Biochemist: The target is a bacterial NUDIX hydrolase: MQHVIEEHLGSIIIDGQRCEVAVRSEPDEDGTWHNALIFRRDGRVPGTDELVAGVEWHVPPGIALQRAIELPEKDRLELFQRALRPRPPLL

The starting binder is an antibody Fv: VH: QVQLQQSGPGLVKPSQTLSLTCTVAGGSVSDSDYHWSWIRQPAGKGLEWIGRIYYDGSTNYNPSLKSRVTISVDTSKNQFSLRLSSVTAEDTAVYYCARARVFRVIINFKFRVWGKGTTVTVSS VL: AIRMTQSPSSLSASVGDRVTITCQASQDIERKLNWYQQKPGKAPKLLIYVADKLRTGVPSRFSGSGFGTDFTFTISSLQPEDIATYYCQQGYDYTITFGQGTKLEIK

Where do they meet?

Structural biologist: CDR-H3 of VH lies along target Arg24 to Glu26 and presents basic side chains to the acidic stretch from Glu26 to Asp30. VL reaches that stretch too, along with target Glu56, His58 and the proline-rich tail. Numbering is sequential along each chain. Every structure and binding effect here is computed, not measured.

Biochemist: What does VL p.Arg31Gln + p.Lys32Gln do?

Structural biologist: Predicted affinity rises sharply. In CDR-L1, VL Arg31 gives up a salt bridge to target Glu56, but the glutamine still rests against that residue and hydrogen-bonds to target His58 and the Val55 backbone. Replacing VL Lys32 removes a positive charge near target Arg87, and salt bridges appear from VL Asp28 to target Arg85 and from VL Glu30 to target Arg87. Relieved repulsion and new hydrogen bonds may both help, though the replacements are not separated. This mutant becomes the template, the design we build on and compare against.

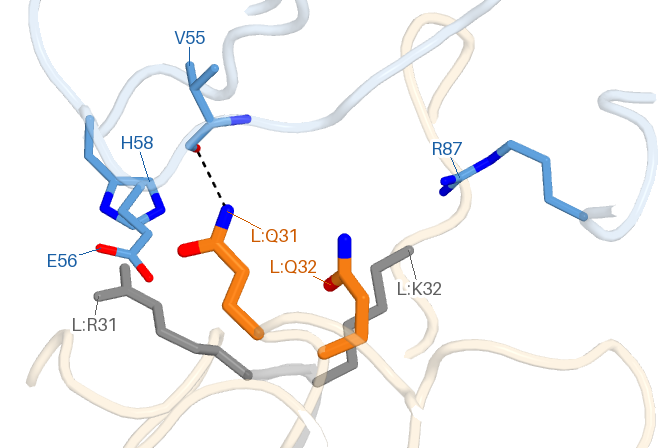
VL p.Arg31Gln + p.Lys32Gln, with old side chains in gray, new ones in orange, and target Val55, Glu56, His58 and Arg87 in blue. Dashes in these pictures mark polar contacts in a single prediction; a bond that most other predictions lack is treated as absent in the text.

Biochemist: How about VH p.Phe103Leu + p.Ile106Gly?

Structural biologist: It underperforms badly in silico. In the template's CDR-H3, VH Phe103 lies against target Glu26, Asp28 and His34, while VH Ile106 grazes the surface around target Val52 and Leu90. The mutant cannot be placed reliably, so its contacts are unknown. Glycine may loosen the loop, but neither replacement can be blamed alone.

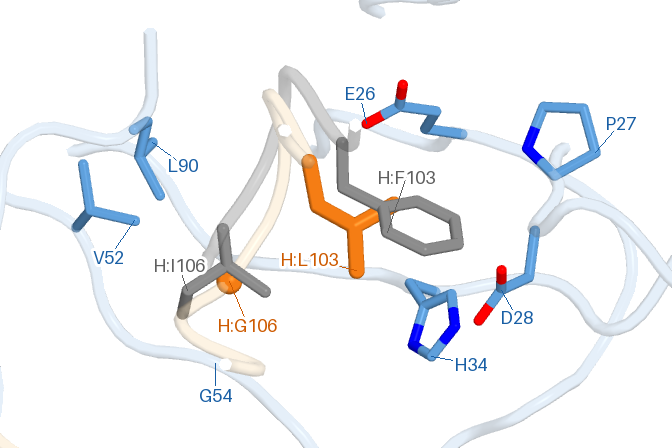
VH p.Phe103Leu + p.Ile106Gly, with target Glu26, Asp28, His34, Val52 and Leu90.

Biochemist: And VL p.Asp52Ala, in CDR-L2?

Structural biologist: The predicted effect is negative. The aspartate only brushes target His58, and alanine has no lasting contact. Elsewhere, target Glu29 trades its salt bridge with VH Arg112 for one with VH Arg99, and VL Gln31 loses its packing against target Glu56. The cost may therefore be indirect.

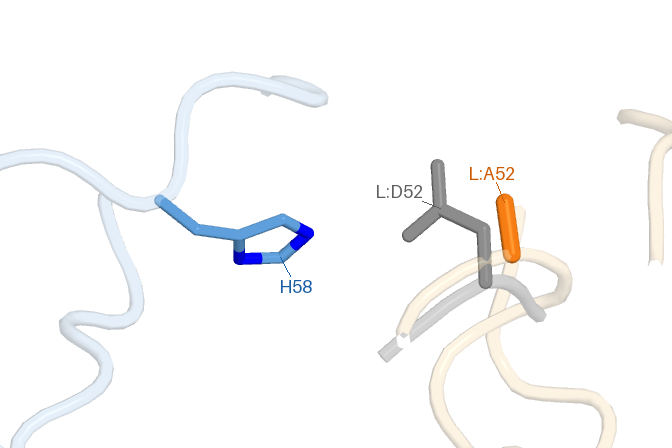
VL p.Asp52Ala beside target His58.

Biochemist: What happens with VH p.Ile106Trp + VL p.Leu54Arg?

Structural biologist: Predicted affinity falls steeply. The tryptophan settles against target Arg87, which isoleucine only skims, while VL position 54 stays at the fringe of target Asp30. VL Gln31 again loses its packing on target Glu56. These modest changes do not explain so large a drop.

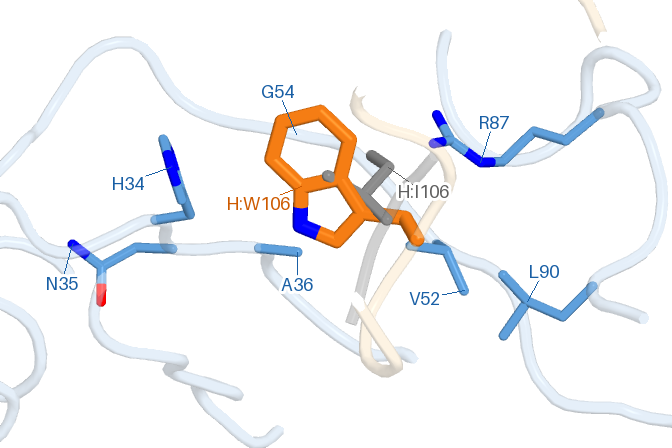
VH p.Ile106Trp among target His34, Val52, Gly54, Arg87 and Leu90.

Biochemist: What about VH p.Val105Phe?

Structural biologist: It is predicted to bind worse. Valine sits against target Val4 and Arg24 to Glu26, with a backbone hydrogen bond to Glu26. Phenylalanine keeps that packing and adds target Ala36, but the backbone bond goes, as does the bond from VH Asn108 to target His34. The larger ring probably shifts the loop off its pairing with the strand.

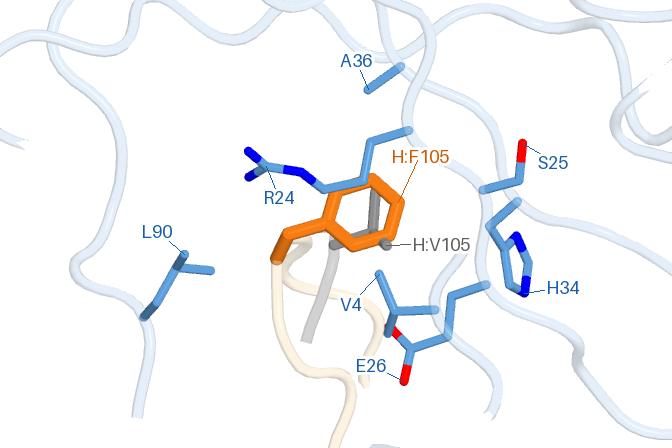
VH p.Val105Phe, with target Val4, Arg24, Ser25, Glu26 and Ala36.

Biochemist: And next door, VH p.Arg104Gly?

Structural biologist: That mutant is far inferior by the score. The arginine contacts target Met1 and makes a backbone hydrogen bond to target Glu26; with glycine, no trustworthy binding arrangement emerges. Glycine can still form backbone bonds, so its flexibility may be the problem, along with the lost side chain.

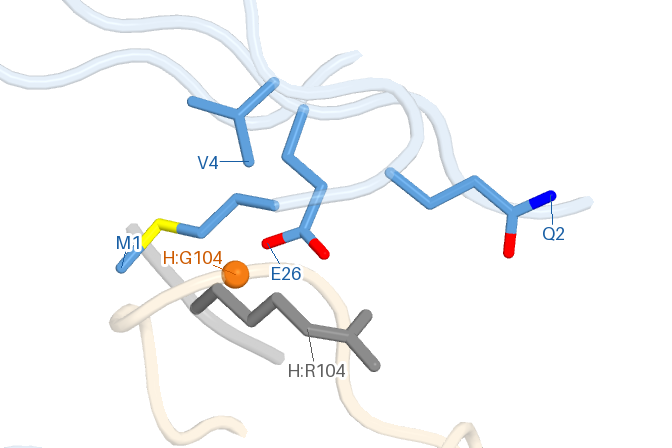
VH p.Arg104Gly laid onto the template's pose, with target Met1, Gln2, Val4 and Glu26.

Biochemist: How does VH p.Phe103Trp + VL p.Tyr49Met fare?

Structural biologist: The predicted effect is strongly negative. Tryptophan keeps phenylalanine's partners, target Glu26, Asp28 and His34. The framework residue VL Tyr49 hydrogen-bonds to target Asp30, Thr32 and the Glu29 backbone, whereas methionine has no hydroxyl and makes only glancing contact. That loss is a plausible contributor, though the pair alone cannot apportion the cost.

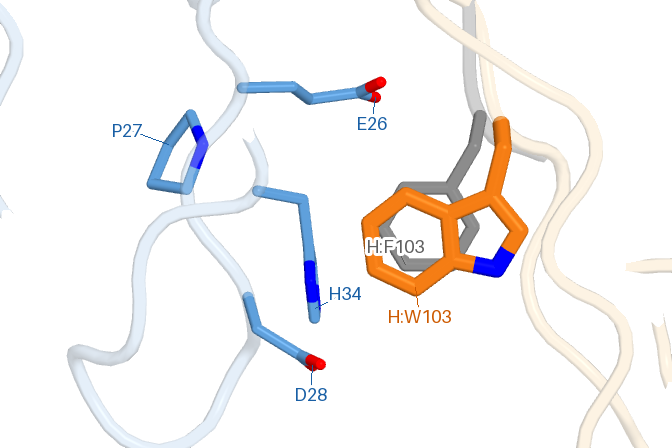
VH p.Phe103Trp, with target Glu26, Pro27, Asp28 and His34.

Biochemist: What does VL p.Arg55Gln do?

Structural biologist: Predicted affinity falls. This CDR-L2 arginine just reaches target Asp30, and glutamine holds no contact. VH Tyr34 and VH Arg99 engage target Glu29, but VH Arg101 and VL Tyr49 lose hydrogen bonds to the target backbone. Positive charge near this acidic stretch may help even without a salt bridge.

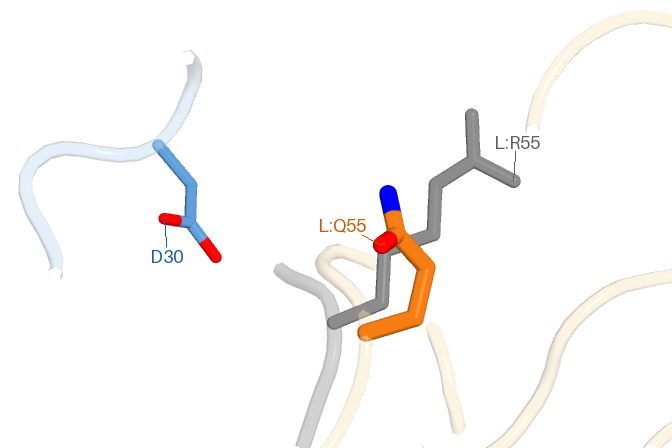
VL p.Arg55Gln near target Asp30.

Biochemist: And VH p.Lys110Ala?

Structural biologist: It underperforms the template in silico. Alanine removes a CDR-H3 salt bridge to target Asp28. VH Arg101 picks up that partner, apparently without making up the difference, and VH Asn108 loses its bond to target His34.

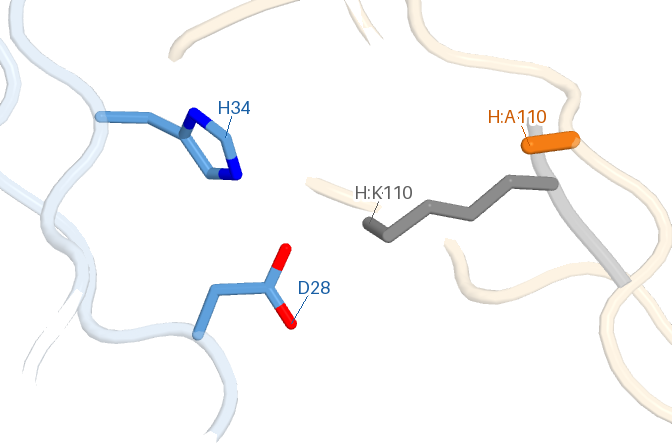
VH p.Lys110Ala, with target Asp28 and His34.

Biochemist: What about VL p.Tyr49Met by itself?

Structural biologist: It is predicted to bind worse. Tyrosine's hydrogen bonds and packing give way to faint contact with target Asp28, Asp30 and Thr32, and VL Thr56 loses a backbone bond to target Asp30. The drop is smaller than in the double mutant, suggesting that VH Trp103 adds a cost there.

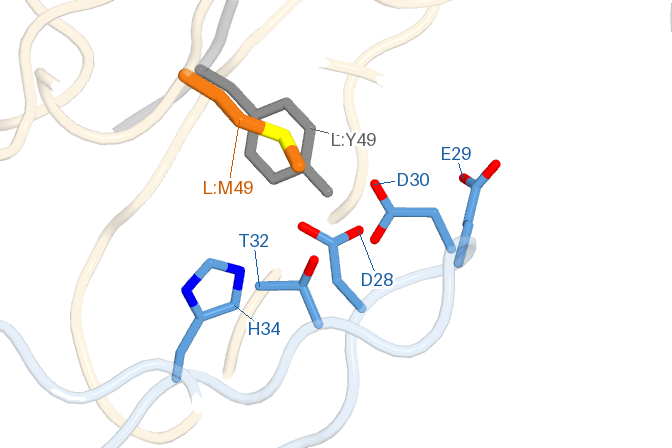
VL p.Tyr49Met, with target Asp28, Glu29, Asp30 and Thr32.

Biochemist: How does VL p.Arg55Val compare with the template?

Structural biologist: It is much inferior by the score. As with glutamine, the light touch on target Asp30 disappears and the same bonds to the target backbone go. Lost charge could account for part of both results. The contacts do not explain valine's extra penalty, although its branched, nonpolar shape may suit the loop poorly.

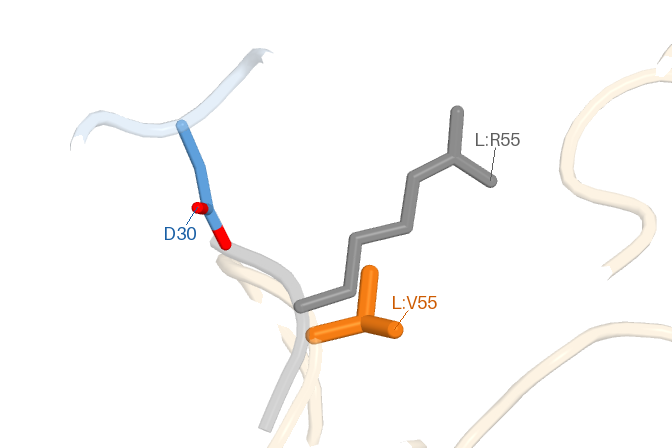
VL p.Arg55Val near target Asp30.

Biochemist: What comes of VH p.Ile107Asp + p.Asn108Thr?

Structural biologist: The predicted effect is negative. VH Ile107 leans on target Pro88 and VH Asn108 hydrogen-bonds to target His34; neither new residue keeps a stable contact. A carboxylate is a poor match for a proline ring, and threonine has less reach than asparagine, so either could contribute.

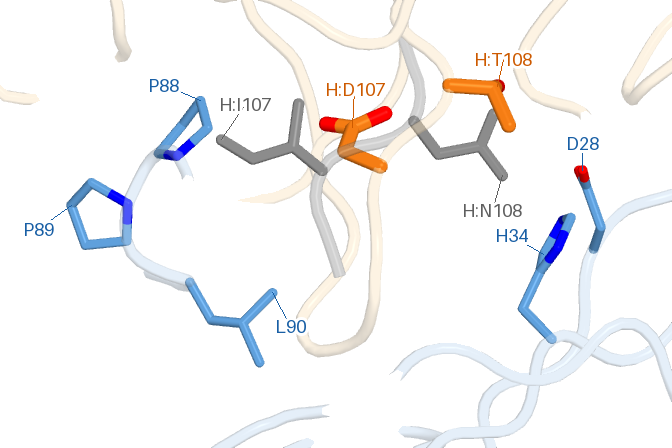
VH p.Ile107Asp + p.Asn108Thr, with target His34, Pro88, Pro89 and Leu90.

Biochemist: And VH p.Asn60Asp, in CDR-H2?

Structural biologist: It outperforms the template in silico and takes its place. Neither side chain has a persistent target contact. VL Tyr94 shifts its packing from target Pro89 to Pro88, while VH Arg101 and VL Tyr49 lose bonds to the target backbone. The contacts offer no clear reason for the gain.

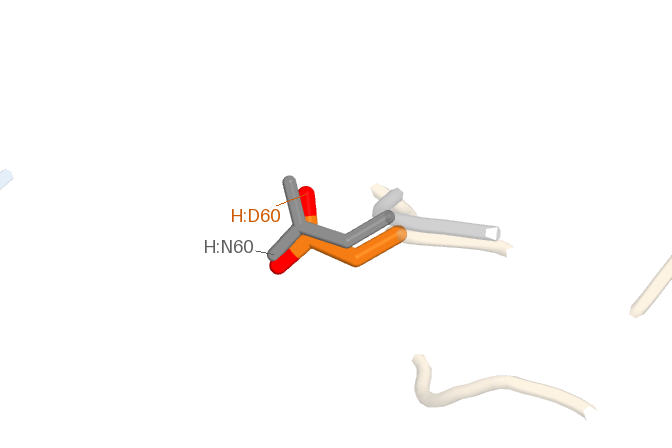
VH p.Asn60Asp, with no target residue close enough to draw.

Biochemist: What does VH p.Ile107Pro do?

Structural biologist: Predicted affinity falls against the new template. Proline contacts target Leu90 in place of Pro88, and VH Ile106 gains packing against target Val52. Nonpolar character alone seems insufficient: the contact with target Pro88 may matter, or proline may constrain the loop unfavorably.

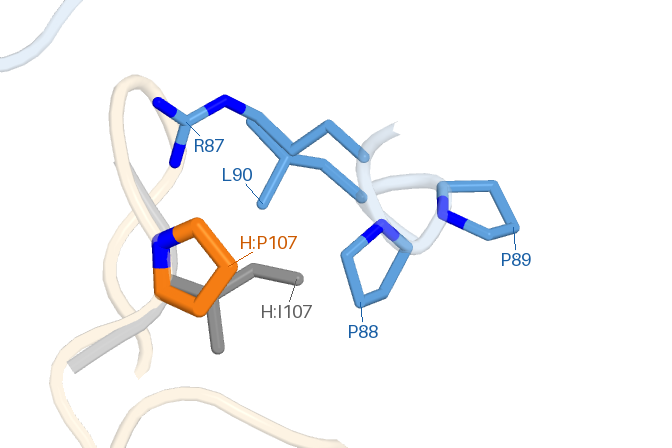
VH p.Ile107Pro beside target Arg87, Pro88, Pro89 and Leu90.

Biochemist: How about VH p.Phe103Gly?

Structural biologist: Predicted affinity is essentially unchanged, and the template stays. The ring's packing against target Glu26, Asp28 and His34 gives way to marginal contact with Glu26 and Leu90. It apparently contributes less than its contacts imply. That casts suspicion on VH Gly106 in the earlier pair, although leucine at VH 103 need not behave like glycine.

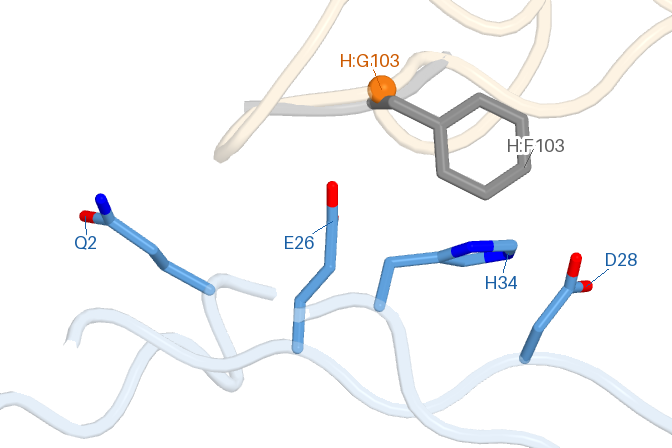
VH p.Phe103Gly, with target Gln2, Glu26, Asp28 and His34.

Biochemist: Which design is best overall?

Structural biologist: The one carrying VL p.Arg31Gln + p.Lys32Gln and VH p.Asn60Asp: VH: QVQLQQSGPGLVKPSQTLSLTCTVAGGSVSDSDYHWSWIRQPAGKGLEWIGRIYYDGSTDYNPSLKSRVTISVDTSKNQFSLRLSSVTAEDTAVYYCARARVFRVIINFKFRVWGKGTTVTVSS VL: AIRMTQSPSSLSASVGDRVTITCQASQDIEQQLNWYQQKPGKAPKLLIYVADKLRTGVPSRFSGSGFGTDFTFTISSLQPEDIATYYCQQGYDYTITFGQGTKLEIK

It is predicted to bind far better than the start, with moderate confidence in the modelled interface.

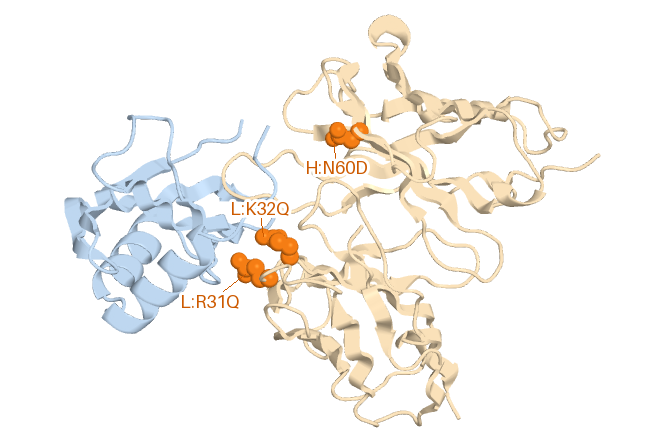
The whole final complex, with the target pale blue, the binder pale orange and side chains that differ from the start as orange spheres.

Biochemist: So what does this target want from a binder?

Structural biologist: The predictions favor a CDR-H3 whose backbone pairs with target Glu26, using VH Arg104 and a compact VH Val105. Around target Asp28 to Asp30, they favor positive charge at VH Lys110 and VL Arg55, plus the hydrogen-bonding ring of VL Tyr49; VH Arg99, Arg101 and Arg112 supply further modelled salt bridges. The target's tail takes nonpolar packing from VH Ile107 and VL Tyr94. Near target Arg85 and Arg87 the charge preference appears to reverse, favoring the neutral glutamine pair at VL 31 and 32 beside acidic VL Asp28 and Glu30. Aspartate is also preferred at VL 52 and VH 60, despite little or no contact.

The predictions argue against glycine at VH 104, a bulky ring at VH 105, proline at VH 107, and stripping charge or hydrogen bonds from around the acidic stretch. VH Ile106 is safest kept, though it is changed only in pairs, while VH 103 can lose its ring at little predicted cost.